Sequence variants of a minibinder against RlpA

The target is the endolytic peptidoglycan transglycosylase RlpA from Methylobacteriaceae.

Target sequence: MILRHLALRAALACLMLATTPACADWVGRASWYGPESGARRADGRPFRPEAPGAAHWTLPLGTRVRVTDLATGRHVDVTVNDRGPHPRLHRLIDLSLGVARALGIVERGVVTVRVVRL

Starting binder sequence: QYTEQDARDDRLMEEFVERVEALVKAGKLTEAEYERLAREALEAMGMPDEEELLQMMLQSVEFWKAQ

All structures here, and the effect of every edit, come from computational prediction rather than measurement.

1. In simulations of the complex, the p.Phe16Leu mutant is predicted to bind about as favorably as the starting design, which remains the current lead. Phe16, in the binder's first helix, rests against target Thr58, whereas leucine only grazes it. Full contact from the aromatic ring therefore seems dispensable.

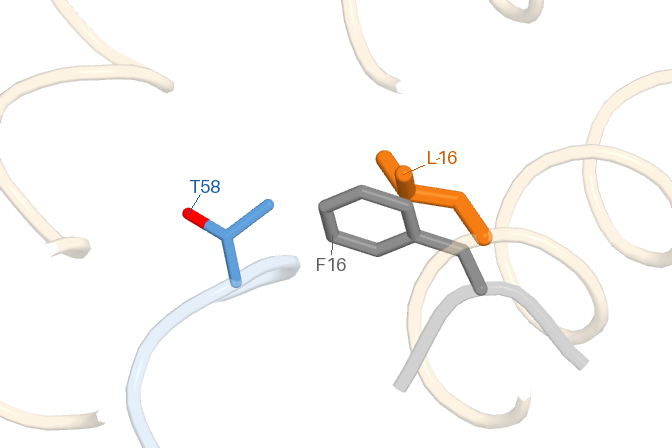
The p.Phe16Leu edit beside target Thr58, with the old side chain gray, the new one orange and the target blue. In every panel, a dashed line is a polar contact in that particular model; some don't hold up in repeat predictions, and the text doesn't count them.

2. Where p.Phe63Ala is made, predicted affinity climbs sharply. Phe63, in the binder's third helix, spreads across target Trp26, Leu59, Pro60, Thr63 and Arg117. Alanine keeps only Pro60 and Arg117, but binder Ser60 now meets target Leu59 and hydrogen-bonds to its backbone. The ring may have been propping the helix away from the surface. This mutant becomes the current lead.

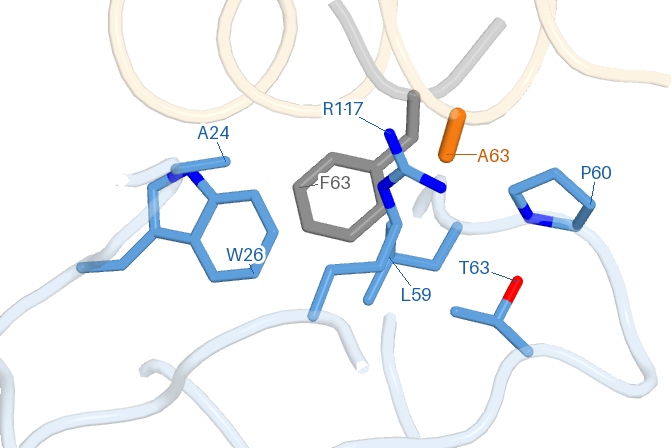
The p.Phe63Ala edit among target Trp26, Leu59, Pro60, Thr63 and Arg117.

3. After p.Met57Tyr, the binder is predicted to hold the target far more loosely than the current lead does. Binder Met57 lies against target Trp57 and Thr58. The mutant cannot be placed reliably, so there are no new contacts to read, but a rigid ring may not fit where flexible methionine does. Met57 stays.

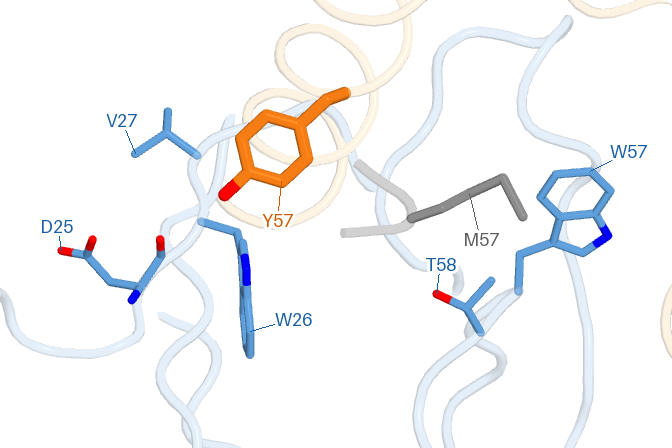
The p.Met57Tyr mutant laid onto the earlier pose, near target Trp26, Trp57 and Thr58.

4. The p.Asp9Leu edit is expected to lower affinity and is set aside. In the first helix, binder Asp9 hydrogen-bonds to target His86 and forms a salt bridge with target Arg88. Leucine still touches His86 but can make neither polar interaction. Binder Asp6 takes over the salt bridge, apparently without making up the loss.

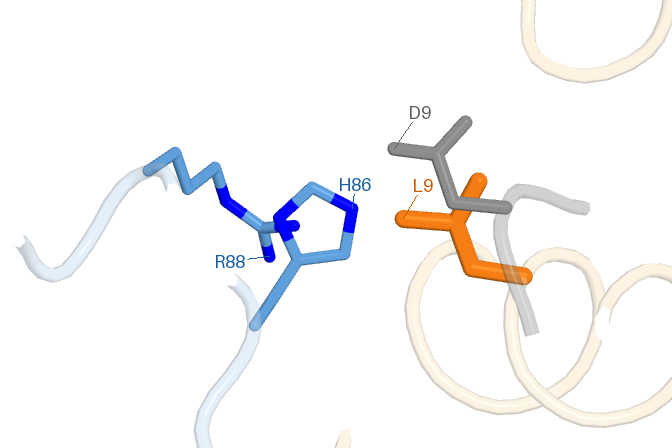
The p.Asp9Leu edit with target His86 and Arg88.

5. For p.Glu62Asp, the prediction flags little or no change in affinity. Either acid at binder position 62 only brushes target Arg117, so shortening the side chain while keeping its charge probably disturbs little. The current lead keeps Glu62.

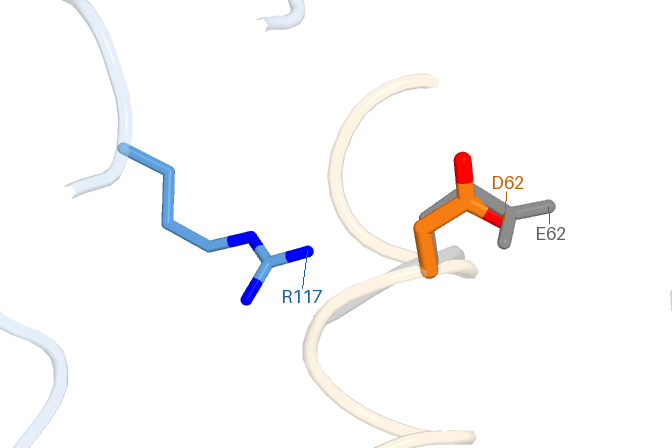
The p.Glu62Asp edit near target Arg117.

6. Relative to the current lead, p.Ser60Asp is predicted to be strongly detrimental to binding. Binder Ser60 hydrogen-bonds to target Thr58 and the backbone of target Leu59. Aspartate keeps both bonds and adds one to target Trp26, so the contacts alone do not explain the drop. Stripping water from a carboxylate in this close approach may cost more than the bond repays. Ser60 stays.

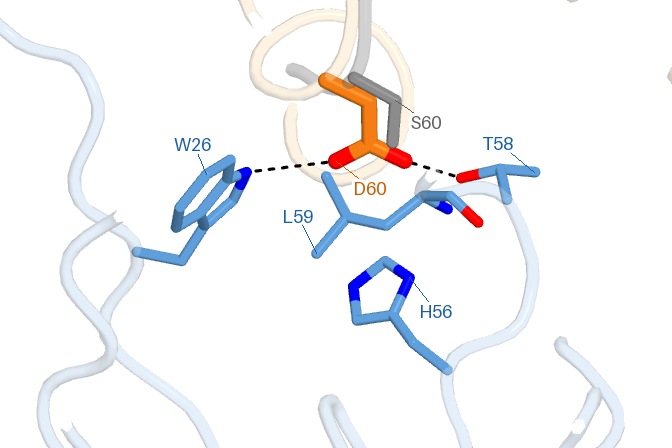
The p.Ser60Asp edit among target Trp26, His56, Thr58 and Leu59.

7. In the simulated complex, the p.Ala63Glu mutant is predicted to bind less favorably than the current lead. Glutamate retains alanine's contacts with target Pro60 and Arg117, reaches target Trp26 and Leu59, and forms a salt bridge with Arg117. As with phenylalanine, the bulk seems to outweigh the extra interactions, and alanine is retained.

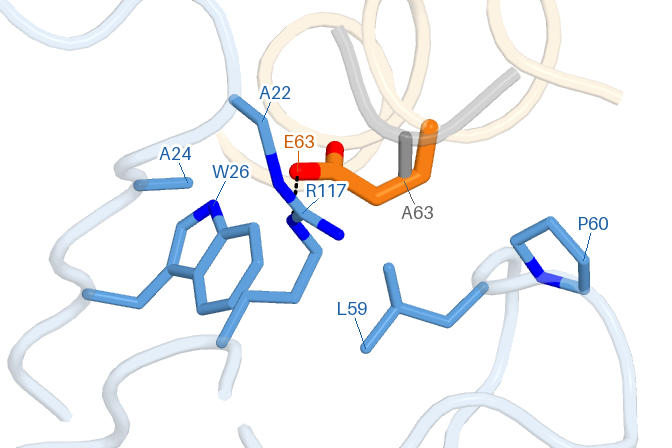
The p.Ala63Glu edit with target Trp26, Leu59, Pro60 and Arg117.

8. Where p.Glu14Met is made, computed affinity rises. Binder Glu14 has no consistent partner on the target, while methionine just reaches target Trp57 and Arg83. Other first-helix contacts shift: binder Asp9 trades target His86 for Pro87, and binder Asp10 meets Trp57. Binder Tyr2 also picks up His86. The gain may owe as much to this resettling as to placing a nonpolar chain near the indole. This mutant becomes the current lead.

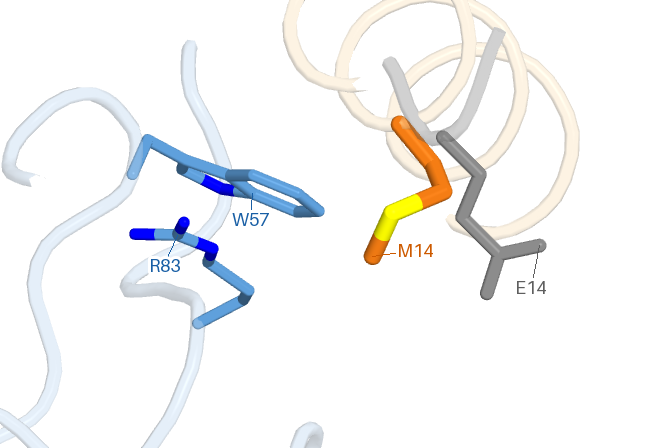
The p.Glu14Met edit beside target Trp57 and Arg83.

9. After p.Tyr34Thr, the modelled binder grips the target much more loosely than the current lead does. Tyr34, in the binder's second helix, only skims target Thr58, and threonine makes no lasting contact. Yet binder Ser60 and Trp64 both lose target Leu59. The tyrosine may support the binder's fold and so position the third helix, a job poorly suited to a small, beta-branched residue. Tyr34 stays.

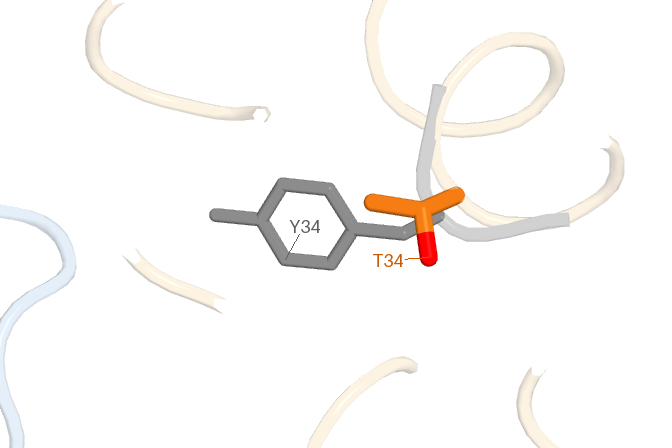
The p.Tyr34Thr edit, with the old binder laid onto the new pose and no target residue near enough to draw.

10. Introducing p.Ala63Ile is expected to reduce affinity, and it is not carried forward. Isoleucine adds target Trp26 and Leu59 to alanine's contacts, but binder Ser60 loses its bond to the Leu59 backbone and binder Trp64 loses touch with Leu59. Aromatic, acidic and aliphatic side chains have all trailed alanine here, which points to size as the problem.

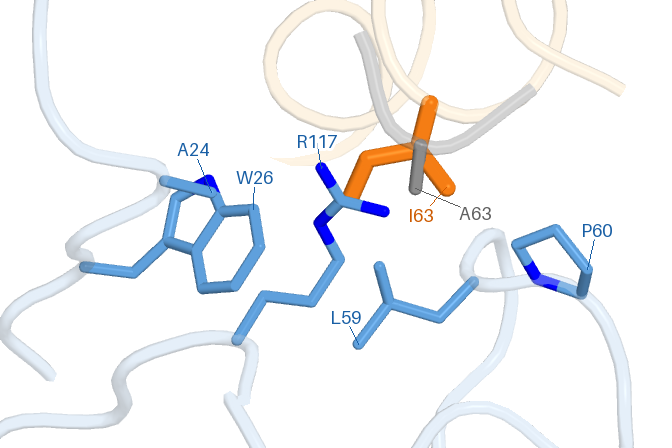
The p.Ala63Ile edit among target Trp26, Leu59, Pro60 and Arg117.

11. For p.Met56Gln, the prediction flags a possible affinity gain. Met56, in the binder's third helix, leans on target Arg91 and Leu92. Glutamine keeps Leu92 and engages target Trp26, including through a backbone hydrogen bond, while binder Gln59 bonds to the backbone of target Asp25. These links to the target's strand seem to outweigh losses elsewhere, including the bonds from binder Glu50 to target His90 and from binder Ser60 to target Leu59. This mutant becomes the current lead.

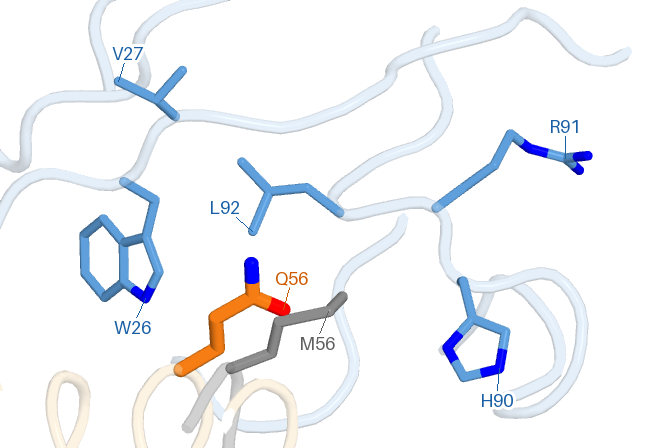
The p.Met56Gln edit with target Trp26, His90, Arg91 and Leu92.

12. Relative to the current lead, p.Gln67Ile is predicted to be neutral for binding. The binder's terminal residue sits against target Pro60 in either form, suggesting that this contact is indifferent to polarity. Gln67 is kept.

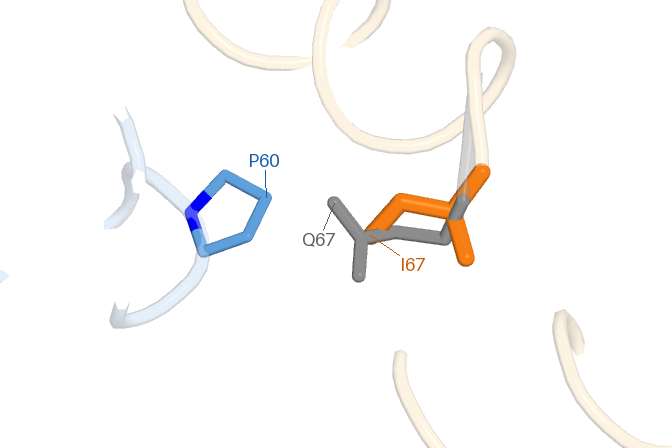
The p.Gln67Ile edit beside target Pro60.

13. In simulations, the p.Phe16Tyr mutant is predicted to bind less favorably than the current lead. Both rings lie against target Thr58, so the contacts offer no explanation. Since leucine was tolerated earlier, the position may need a nonpolar side chain, with no room or partner for a hydroxyl. Phe16 stays.

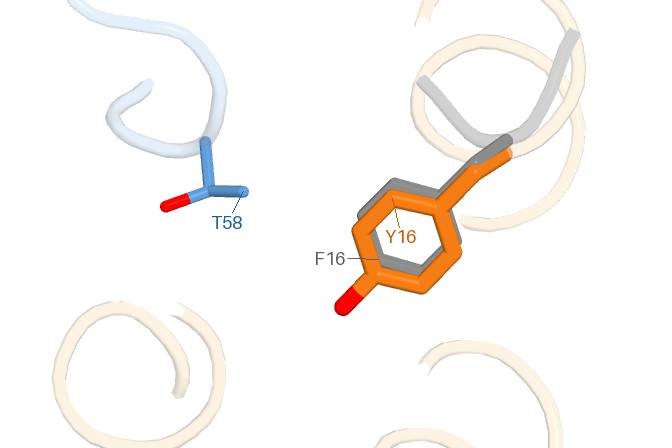
The p.Phe16Tyr edit next to target Thr58.

14. Where p.Gln59Asn is made, predicted affinity is essentially preserved. The shorter amide still hydrogen-bonds to the backbone of target Asp25 and lies against target Trp26, so either length appears to serve. The current lead keeps Gln59.

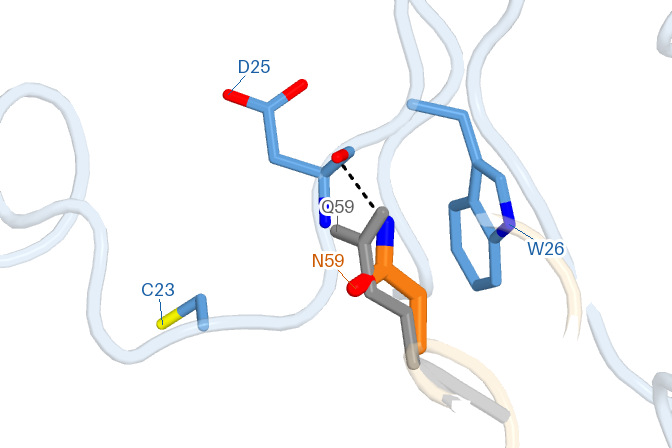
The p.Gln59Asn edit with target Cys23, Asp25 and Trp26.

15. After p.Asp10Asn, the binder is expected to hold on more loosely than the current lead does. Asparagine keeps the contact with target Trp57 but loses the hydrogen bond to target His86. Binder Tyr2 also leaves His86, and binder Asp9 and Met45 leave target Pro87. The carboxylate is plausibly the better partner for the histidine, and Asp10 is retained.

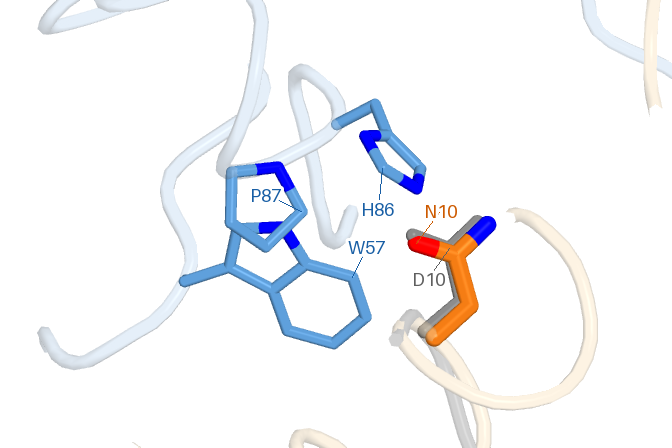
The p.Asp10Asn edit near target Trp57, His86 and Pro87.

16. The p.Gln5Phe edit is expected to lower affinity. Binder Gln5 lies along target Arg88 and hydrogen-bonds to it. Phenylalanine settles on target His86 instead, and binder Asp6 and Asp10 lose their interactions with that histidine. The ring seems to disrupt a polar network, and the current lead is unchanged.

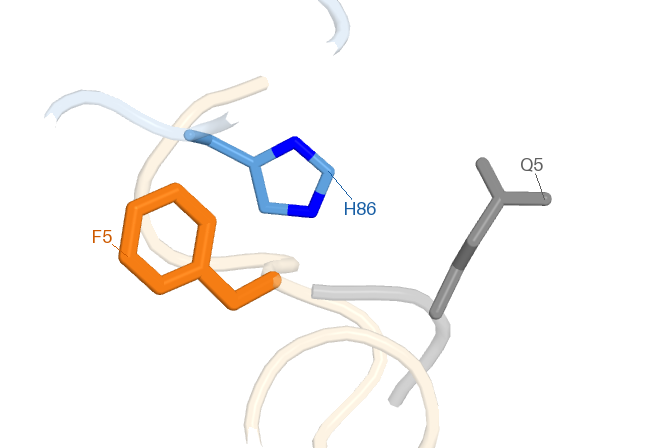
The p.Gln5Phe edit beside target His86, with the old binder laid onto the new pose.

The best design overall is p.Glu14Met/p.Met56Gln/p.Phe63Ala. It is predicted to bind far better than the start, with a confidently modelled interface.

Its sequence: QYTEQDARDDRLMMEFVERVEALVKAGKLTEAEYERLAREALEAMGMPDEEELLQQMLQSVEAWKAQ

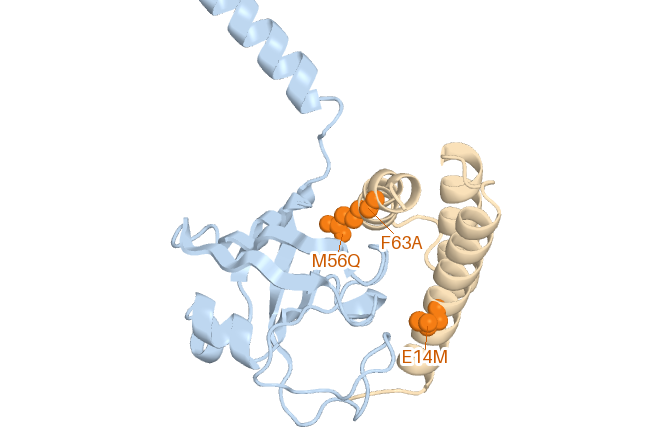
The whole final complex, with the target pale blue, the binder pale orange and side chains that differ from the start as orange spheres.

The predictions favor a binder whose third helix sits close against the target loop from Thr58 to Pro60. That calls for small, neutral Ser60 to hydrogen-bond to target Thr58, flexible Met57 nearby, and alanine at binder position 63. Binder Trp64 also bonds to this loop, though it was never varied. Along the target strand at Asp25 and Trp26, the preference is for glutamine at binder position 56, with either amide serving at 59.

On the first helix, the predictions favor polar Gln5 and acidic Asp9 and Asp10 facing target His86 and Arg88, with Met14 reaching target Trp57 and Arg83. Binder position 16 does best nonpolar, and Tyr34 is worth keeping despite its marginal contact. Binder positions 62 and 67 tolerate the edits tried.

The predictions disfavor bulk at binder position 63, aspartate at 60, tyrosine at 16 or 57, and hydrophobic replacements at 5 or 9. Extra contacts are a poor guide on this surface, where a smaller side chain can give the better predicted fit.